Editing an antibody Fv against a bacterial DNA-binding protein

The target is a bacterial DNA-binding protein, or possibly one domain of it: MKYLIDTHIFLWMLFDETKLTEQAKKILSNINNEIYISLVSYWEISLKFSIGKIELEGIKPDELPDKAKDLGIQLLKITEYEVSTFYKLPRFEHKDPFDRLIIWQAINNNLILISKDKNFEDYLKFGLRLL

The starting Fv, with each chain numbered sequentially: VH: EVQLVESGGGLIQPGGSLRLSCVVSGFTLFRPPYSWIRQAPGKGLEWVSVIFALGETSYADSVKGRFTISRDSSQNTLYLQMNSLRAEDTAVYYCARELFRRHAWGQGTLVTVSS VL: DIQMTQSPSPLSASVGDRVTITCQASQDISKKLNWYQQKPGKAPKLLIHDAEYLQAGVPSRFSGSGSGTDFTFTISSLQPEDIATYYCQQYYSTPYTFGGGTKVEIK

The predicted pose of the binder on its target:
Amino acid sequence: MKYLIDTHIFLWMLFDETKLTEQAKKILSNINNEIYISLVSYWEISLKFSIGKIELEGIKPDELPDKAKDLGIQLLKITEYEVSTFYKLPRFEHKDPFDRLIIWQAINNNLILISKDKNFEDYLKFGLRLL
Amino acid sequence: EVQLVESGGGLIQPGGSLRLSCVVSGFTLFRPPYSWIRQAPGKGLEWVSVIFALGETSYADSVKGRFTISRDSSQNTLYLQMNSLRAEDTAVYYCARELFRRHAWGQGTLVTVSS
Amino acid sequence: DIQMTQSPSPLSASVGDRVTITCQASQDISKKLNWYQQKPGKAPKLLIHDAEYLQAGVPSRFSGSGSGTDFTFTISSLQPEDIATYYCQQYYSTPYTFGGGTKVEIK
């Protein structure tokens, strides 16, 4: 199975695995599952770090790609199609552009999105598969 | 929090085989790399093997071809199959979980290879 | 294989002394170096990861620095409980080699 993790799930895998559900841990621990992180997540982390909204316990955002590689997490790059068609995804009450682009990528790449944000359920009717 | 418990050590004759187990517990993600490290009596630490999340493995030259690392994520267990054992394989064997902030080591299991 | 040369070995110092241990890699390993403490009869304990970052709960008297081939581990004021053997380990490429160890003793 192929999964996309959101930014919070990624950070919890590195810094606080107790926040992962038992279901998420089982899926993320199964070596037969392909786990992806969006390039958008790295941008979000770096931006929020620079303005003091995220702390990484002493390490820097540019060290995170190597940590993801150690966990066997693969990069999902952004395509021209994805960014140019992003306007088609409704905003609802969910205003975070990083989350919305990650959702759009999950839909366009047929990936199951792993997230604990219940607001993502609004996108199931647009083809989002959510864990 | 994370606990690693090795087992399967013991006394074995040269040329024999032994399988070590490392049970991982404590509400943990079983995806970070896992290693075996050994320490001969009175000696320093020697890295033996690693298994990565996607199943890639690597071995020290001294054990290559004789030892096999594996994992069973359904049982949260790491294994080291040791074949064609030699006297120089005598050591305490530690399993270790490799996550930069949550490194964890077991207490070790003694393997003695002697006639 | 990347060789890790650790010095001094052994080391004797008095309580309160500044202790410095060096580790030299046979090739550039960036910052992919860890420092471990091992007390007699115990499993090794990670103190510093990626050359400079202290693990949670590790006293601030411990520090590390370096990049590339030359790395330094420092105890700013040696305490009796710091008697142990200290190891560096590179994880830049397999085999993930350790240094030979530095046994720190009180004079």

All structures and binding outcomes described here come from computation, and none is measured.

The first mutant carries H:R31L, and the modelled interface deteriorates sharply. (H: and L: mark the antibody's heavy and light chains; target residues have no prefix.) In the parent sequence, meaning the best design so far, this CDR-H1 arginine hydrogen-bonds to the backbone of L28, L71 and G72 while lying against I35 and L71. With leucine, the antibody cannot be placed reliably on the target. Leucine offers hydrocarbon but no side-chain donors, so the lost hydrogen bonds are a likely cause.

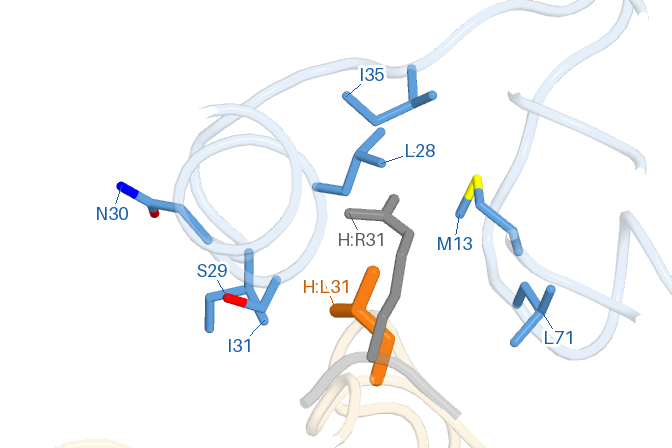
H:R31L near L28, I35 and L71, with the old side chain gray, the new one orange and target residues blue. Throughout, dashed lines are the polar contacts of just the one model drawn; the discussion ignores those that don't recur across predictions.

With H:P32L, the modelled interface stays about the same. Proline and leucine both rest against L71 from CDR-H1. Nearby, H:R31 gains hydrogen bonds to the backbone of N30 and N33, but H:L29 loses K25, H:F100 loses L14, and L:Y91 gives up its hydrogen bond to K67. Gains and losses may cancel, and the parent sequence stands.

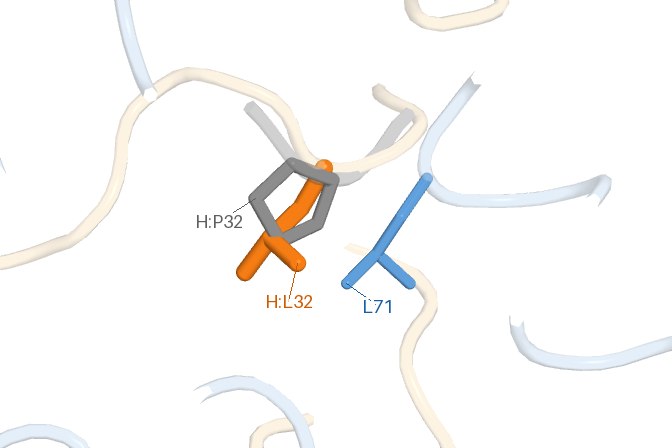
H:P32L beside target residue L71.

H:F100N, in CDR-H3, leaves the modelled interface essentially unchanged. The phenylalanine touches L14, F15, I59 and K67. Asparagine keeps I59 and K67 and adds a hydrogen bond to the lysine, while H:L99 takes over L14 and H:R102 reaches F15, moving its salt bridge from E17 to E57. The neighbours seem to cover for the missing ring. The edit is not kept.

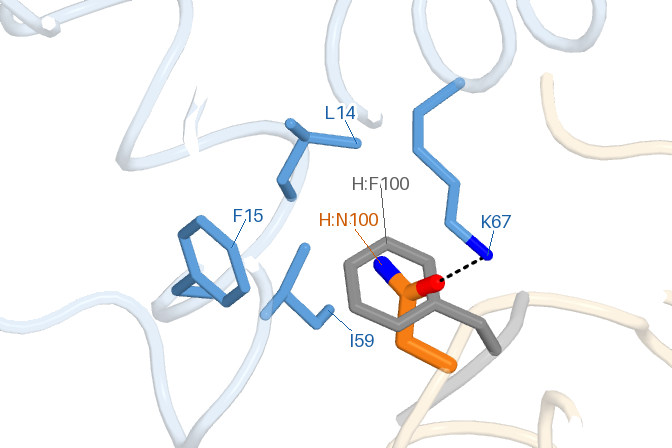
H:F100N with L14, F15, I59 and K67 of the target.

The next mutant combines H:A53L and H:L54E in CDR-H2, and the modelled interface deteriorates severely. In the parent sequence, H:A53 sits against L71 and H:L54 against G72; the mutant has no dependable binding geometry. A larger side chain might crowd L71, or glutamate might be poorly accommodated beside G72, but the two effects cannot be separated. Both edits are dropped.

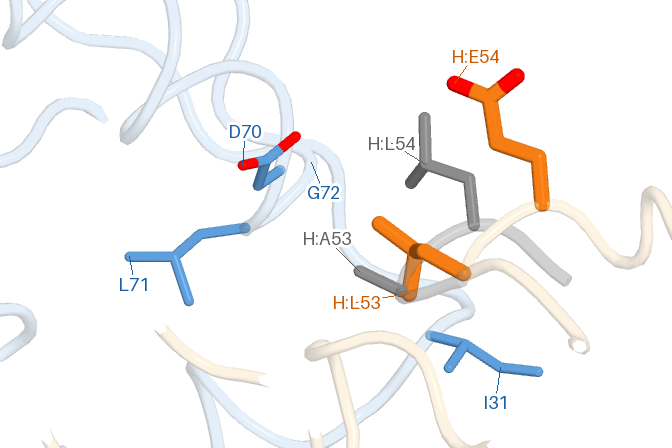
H:A53L and H:L54E near target residues I31, D70, L71 and G72.

The modelled interface deteriorates greatly with H:R31G, which is discarded. Glycine removes the side chain that reached the backbone of L28, L71 and G72, and the prediction again settles on no trustworthy arrangement. Since leucine also fails here, nonpolar bulk appears insufficient: the site probably needs arginine's reach and its ability to donate hydrogen bonds.

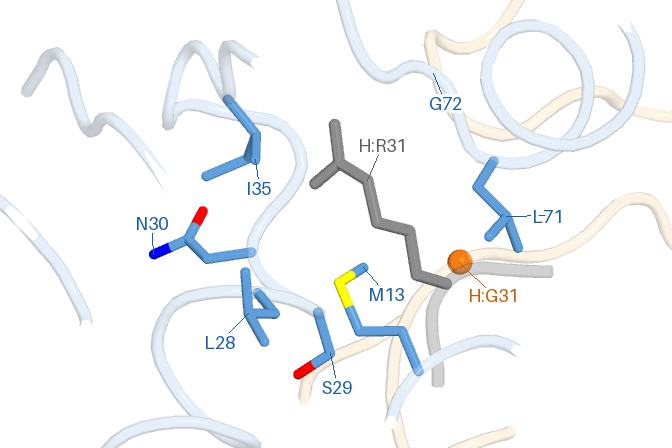
H:R31G among target residues L28, I35, L71 and G72.

When H:L99F and H:R102Q are made together in CDR-H3, the modelled interface improves. H:L99 only grazes M13, L14 and L71, whereas phenylalanine settles against L14, K67, D70 and L71. At H:102, a salt bridge with E17 gives way to hydrogen bonds with the backbone of M13 and L14. Fuller packing and new backbone bonds plausibly outweigh the losses, which include the H:R97 salt bridge to E17 and the H:F27 contact with E22. Neither edit can be credited alone, and both enter the parent sequence.

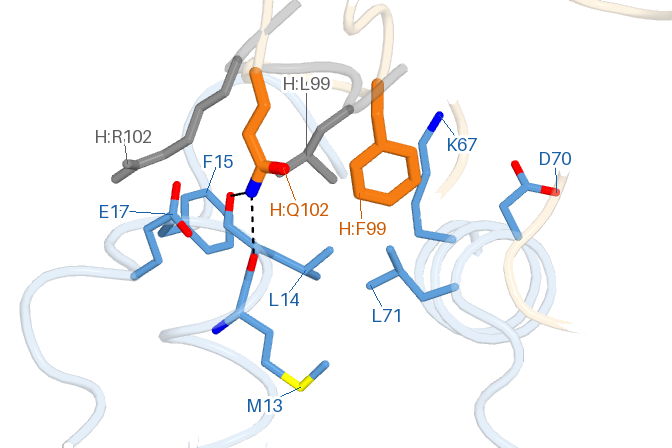
H:L99F and H:R102Q with target residues M13, L14, E17, K67, D70 and L71.

H:R101S makes the modelled interface deteriorate. This CDR-H3 arginine lies against F15 and forms a salt bridge with E57. Serine still hydrogen-bonds to E57 but has neither the charge nor the F15 contact, and L:K32 loses its salt bridge to D66. A short polar group seems an incomplete substitute, so arginine stays.

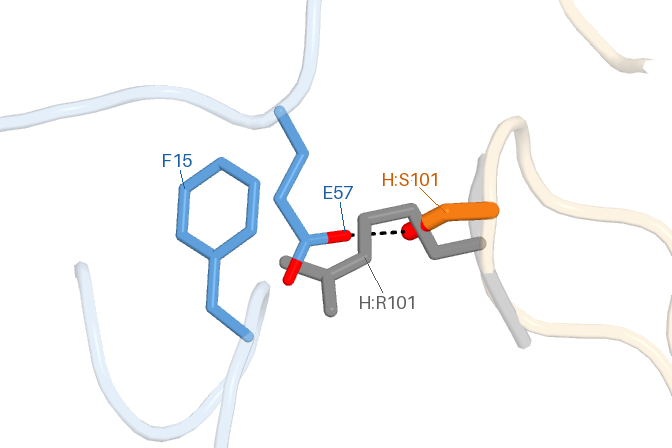
H:R101S beside F15 and E57 of the target.

For H:F27W, in CDR-H1, the modelled interface holds steady. Either ring touches T18, and the larger one finds no additional partner. Extra aromatic surface apparently offers little here, and the parent sequence is retained.

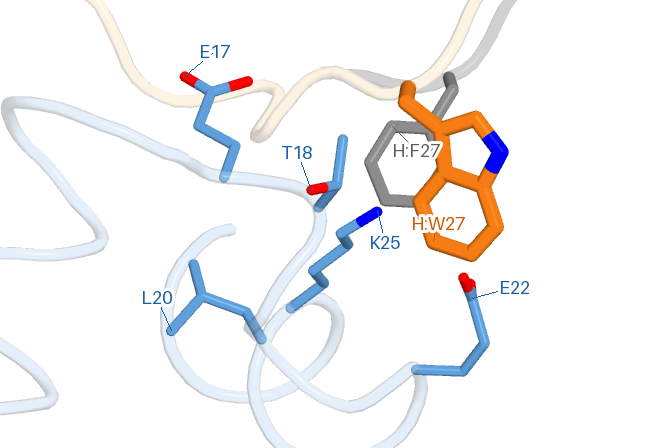
H:F27W near target residues T18, E22 and K25.

At the same position, H:F27R improves the modelled interface. The T18 contact is replaced by one with E22, and the residue's own backbone now hydrogen-bonds to K25. A flexible, positive side chain may suit this polar stretch of helix better than either ring, although no salt bridge with E22 appears. The edit is carried forward.

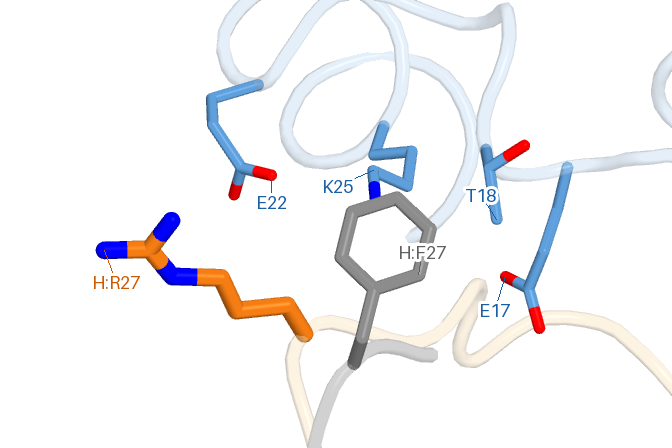
H:F27R with target residues E17, T18, E22 and K25.

Pairing H:R101T with L:Y53K gives a mutant whose modelled interface deteriorates. Threonine only brushes L14, F15 and E57, giving up arginine's packing and salt bridge. In CDR-L2, lysine keeps the tyrosine's contact with G58 and adds I59 and a salt bridge to E63. The earlier serine result makes the loss of H:R101 the likelier cause, though the lysine is never tested alone. Neither edit is adopted.

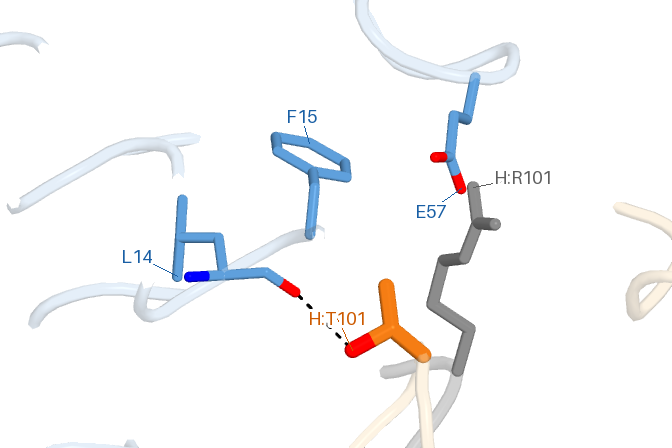
H:R101T near target residues L14, F15 and E57.

H:P32L returns on the updated parent sequence, and this time the modelled interface improves. The residue still touches L71, so the differences lie elsewhere. H:A53 gains a backbone-to-backbone hydrogen bond with D70, and H:Q102 reaches F15 and the backbone of E17. Contacts from H:R71 to I31, H:F99 to D70 and H:F100 to G58 disappear. Removing proline's constraint may let the edited loops settle differently, which would explain why the effect depends on the surrounding sequence. The leucine is kept.

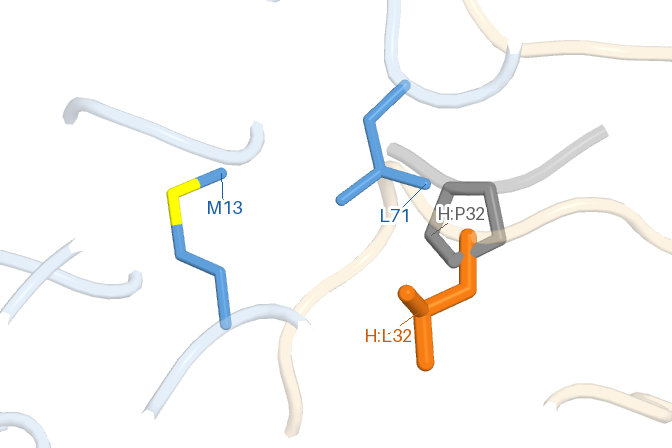
H:P32L with M13 and L71 of the target.

Under H:F30H in CDR-H1 and H:F52A in CDR-H2, the modelled interface deteriorates. Histidine preserves the backbone hydrogen bond to S29 and also leans on that residue. Alanine, however, has no lasting target contact where phenylalanine lay against D70, and the neighbouring H:A53 bond to D70 vanishes. Weaker support around D70 is a reasonable explanation, though the pairing leaves it unproven. The parent sequence is unchanged.

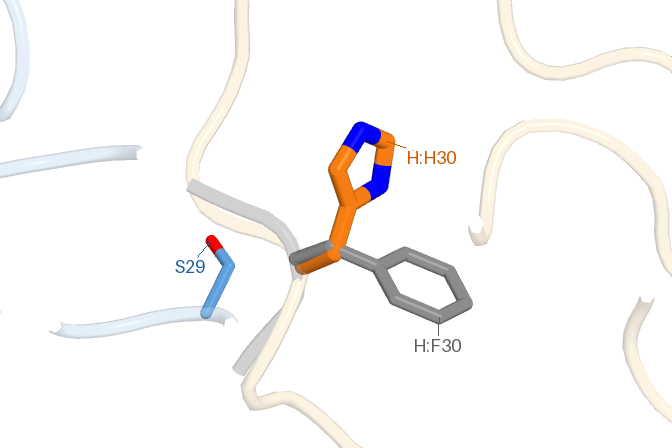
H:F30H beside target residue S29.

The CDR-H1 edit H:P33H causes the modelled interface to deteriorate steeply. Proline scarcely reaches D70 and L71, while histidine presses against D70 and hydrogen-bonds to its backbone. Meanwhile H:F52 and H:A53 lose their hold on D70, and H:Q102 loses F15. Histidine may displace better-placed neighbours or alter the loop's shape, but with gains elsewhere too, the contacts do not explain so large a decline. Proline remains.

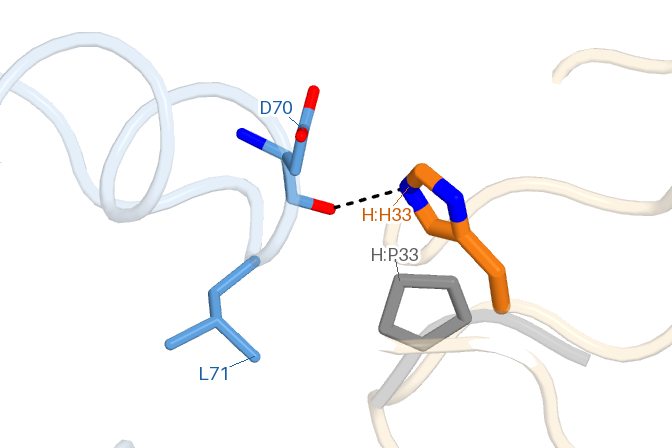
H:P33H next to target residues D70 and L71.

In the mutant with H:L29R and H:F52S, the modelled interface deteriorates drastically. H:L29, in CDR-H1, nestles against M13, E17 and L28, with its backbone hydrogen-bonded to E17. Arginine only skims E17 and S29, and serine at H:52 loses the D70 contact. CDR-H1 appears to rearrange: H:F30 now meets M13, L20 and L28, while H:R27 and H:T28 lose their partners. A charge probably fits poorly in this hydrophobic patch, though the serine may share the blame. Both edits are set aside.

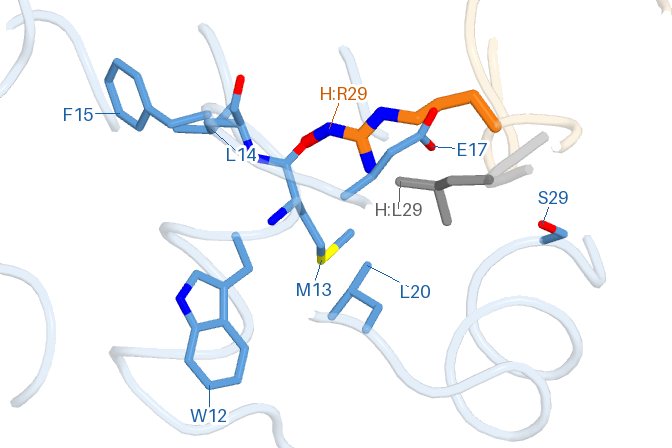
H:L29R among target residues M13, E17, L20 and S29.

H:F100Y makes no appreciable difference to the modelled interface. Tyrosine keeps F15 and I59, loses K67, and adds L14 and E57, including a hydrogen bond to the E57 backbone. As with asparagine earlier, one set of contacts seems to be exchanged for another of similar worth. The edit is not carried forward.

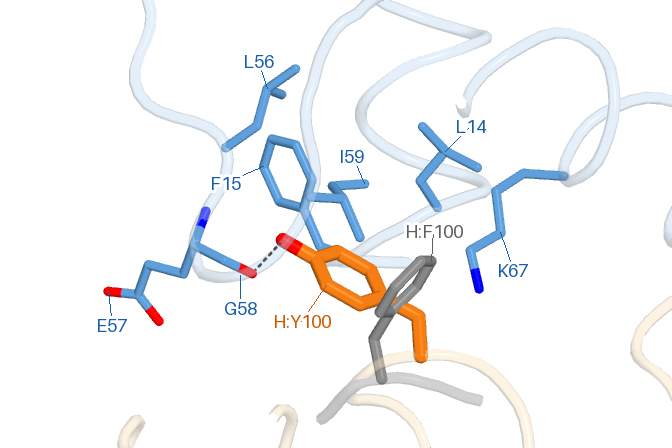
H:F100Y with target residues L14, F15, E57, I59 and K67.

The best design overall carries H:F27R, H:P32L, H:L99F and H:R102Q. Its modelled interface is greatly improved over the start and is predicted with confidence.

Its sequence is: VH: EVQLVESGGGLIQPGGSLRLSCVVSGRTLFRLPYSWIRQAPGKGLEWVSVIFALGETSYADSVKGRFTISRDSSQNTLYLQMNSLRAEDTAVYYCAREFFRQHAWGQGTLVTVSS VL: DIQMTQSPSPLSASVGDRVTITCQASQDISKKLNWYQQKPGKAPKLLIHDAEYLQAGVPSRFSGSGSGTDFTFTISSLQPEDIATYYCQQYYSTPYTFGGGTKVEIK

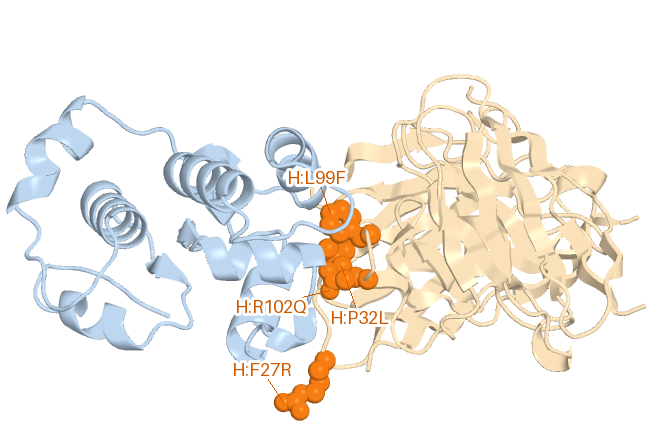
The final complex, with the target pale blue, the binder pale orange and side chains that differ from the start as orange spheres.

Against this target, the predictions favor heavy-chain loops that combine hydrophobic packing with hydrogen bonds to the target's backbone. The clearest preference is for arginine at H:31, reaching the backbone of L28, L71 and G72. Leucine at H:29 covers M13 and L28, and leucine at H:32, against L71, helps once the other retained edits are present. In CDR-H3, the favored pair is an aromatic ring at H:99, spanning L14 and L71, and glutamine at H:102, bonding to the backbone of M13, L14 and E17. Long, positive side chains are favored near acidic residues: arginine at H:27 beside E22, and at H:101, which pairs with E57 in earlier designs and D16 in the final one. H:100 is more forgiving, accepting phenylalanine, tyrosine or asparagine, while the light chain adds contacts at E57, G58 and E63.

The predictions argue against replacing arginine with shorter, neutral residues at H:31 or H:101, and against histidine in place of H:P33. With less certainty, because the edits come in pairs, they also disfavor a charge at H:29 or H:54, added bulk at H:53, and loss of the ring at H:52.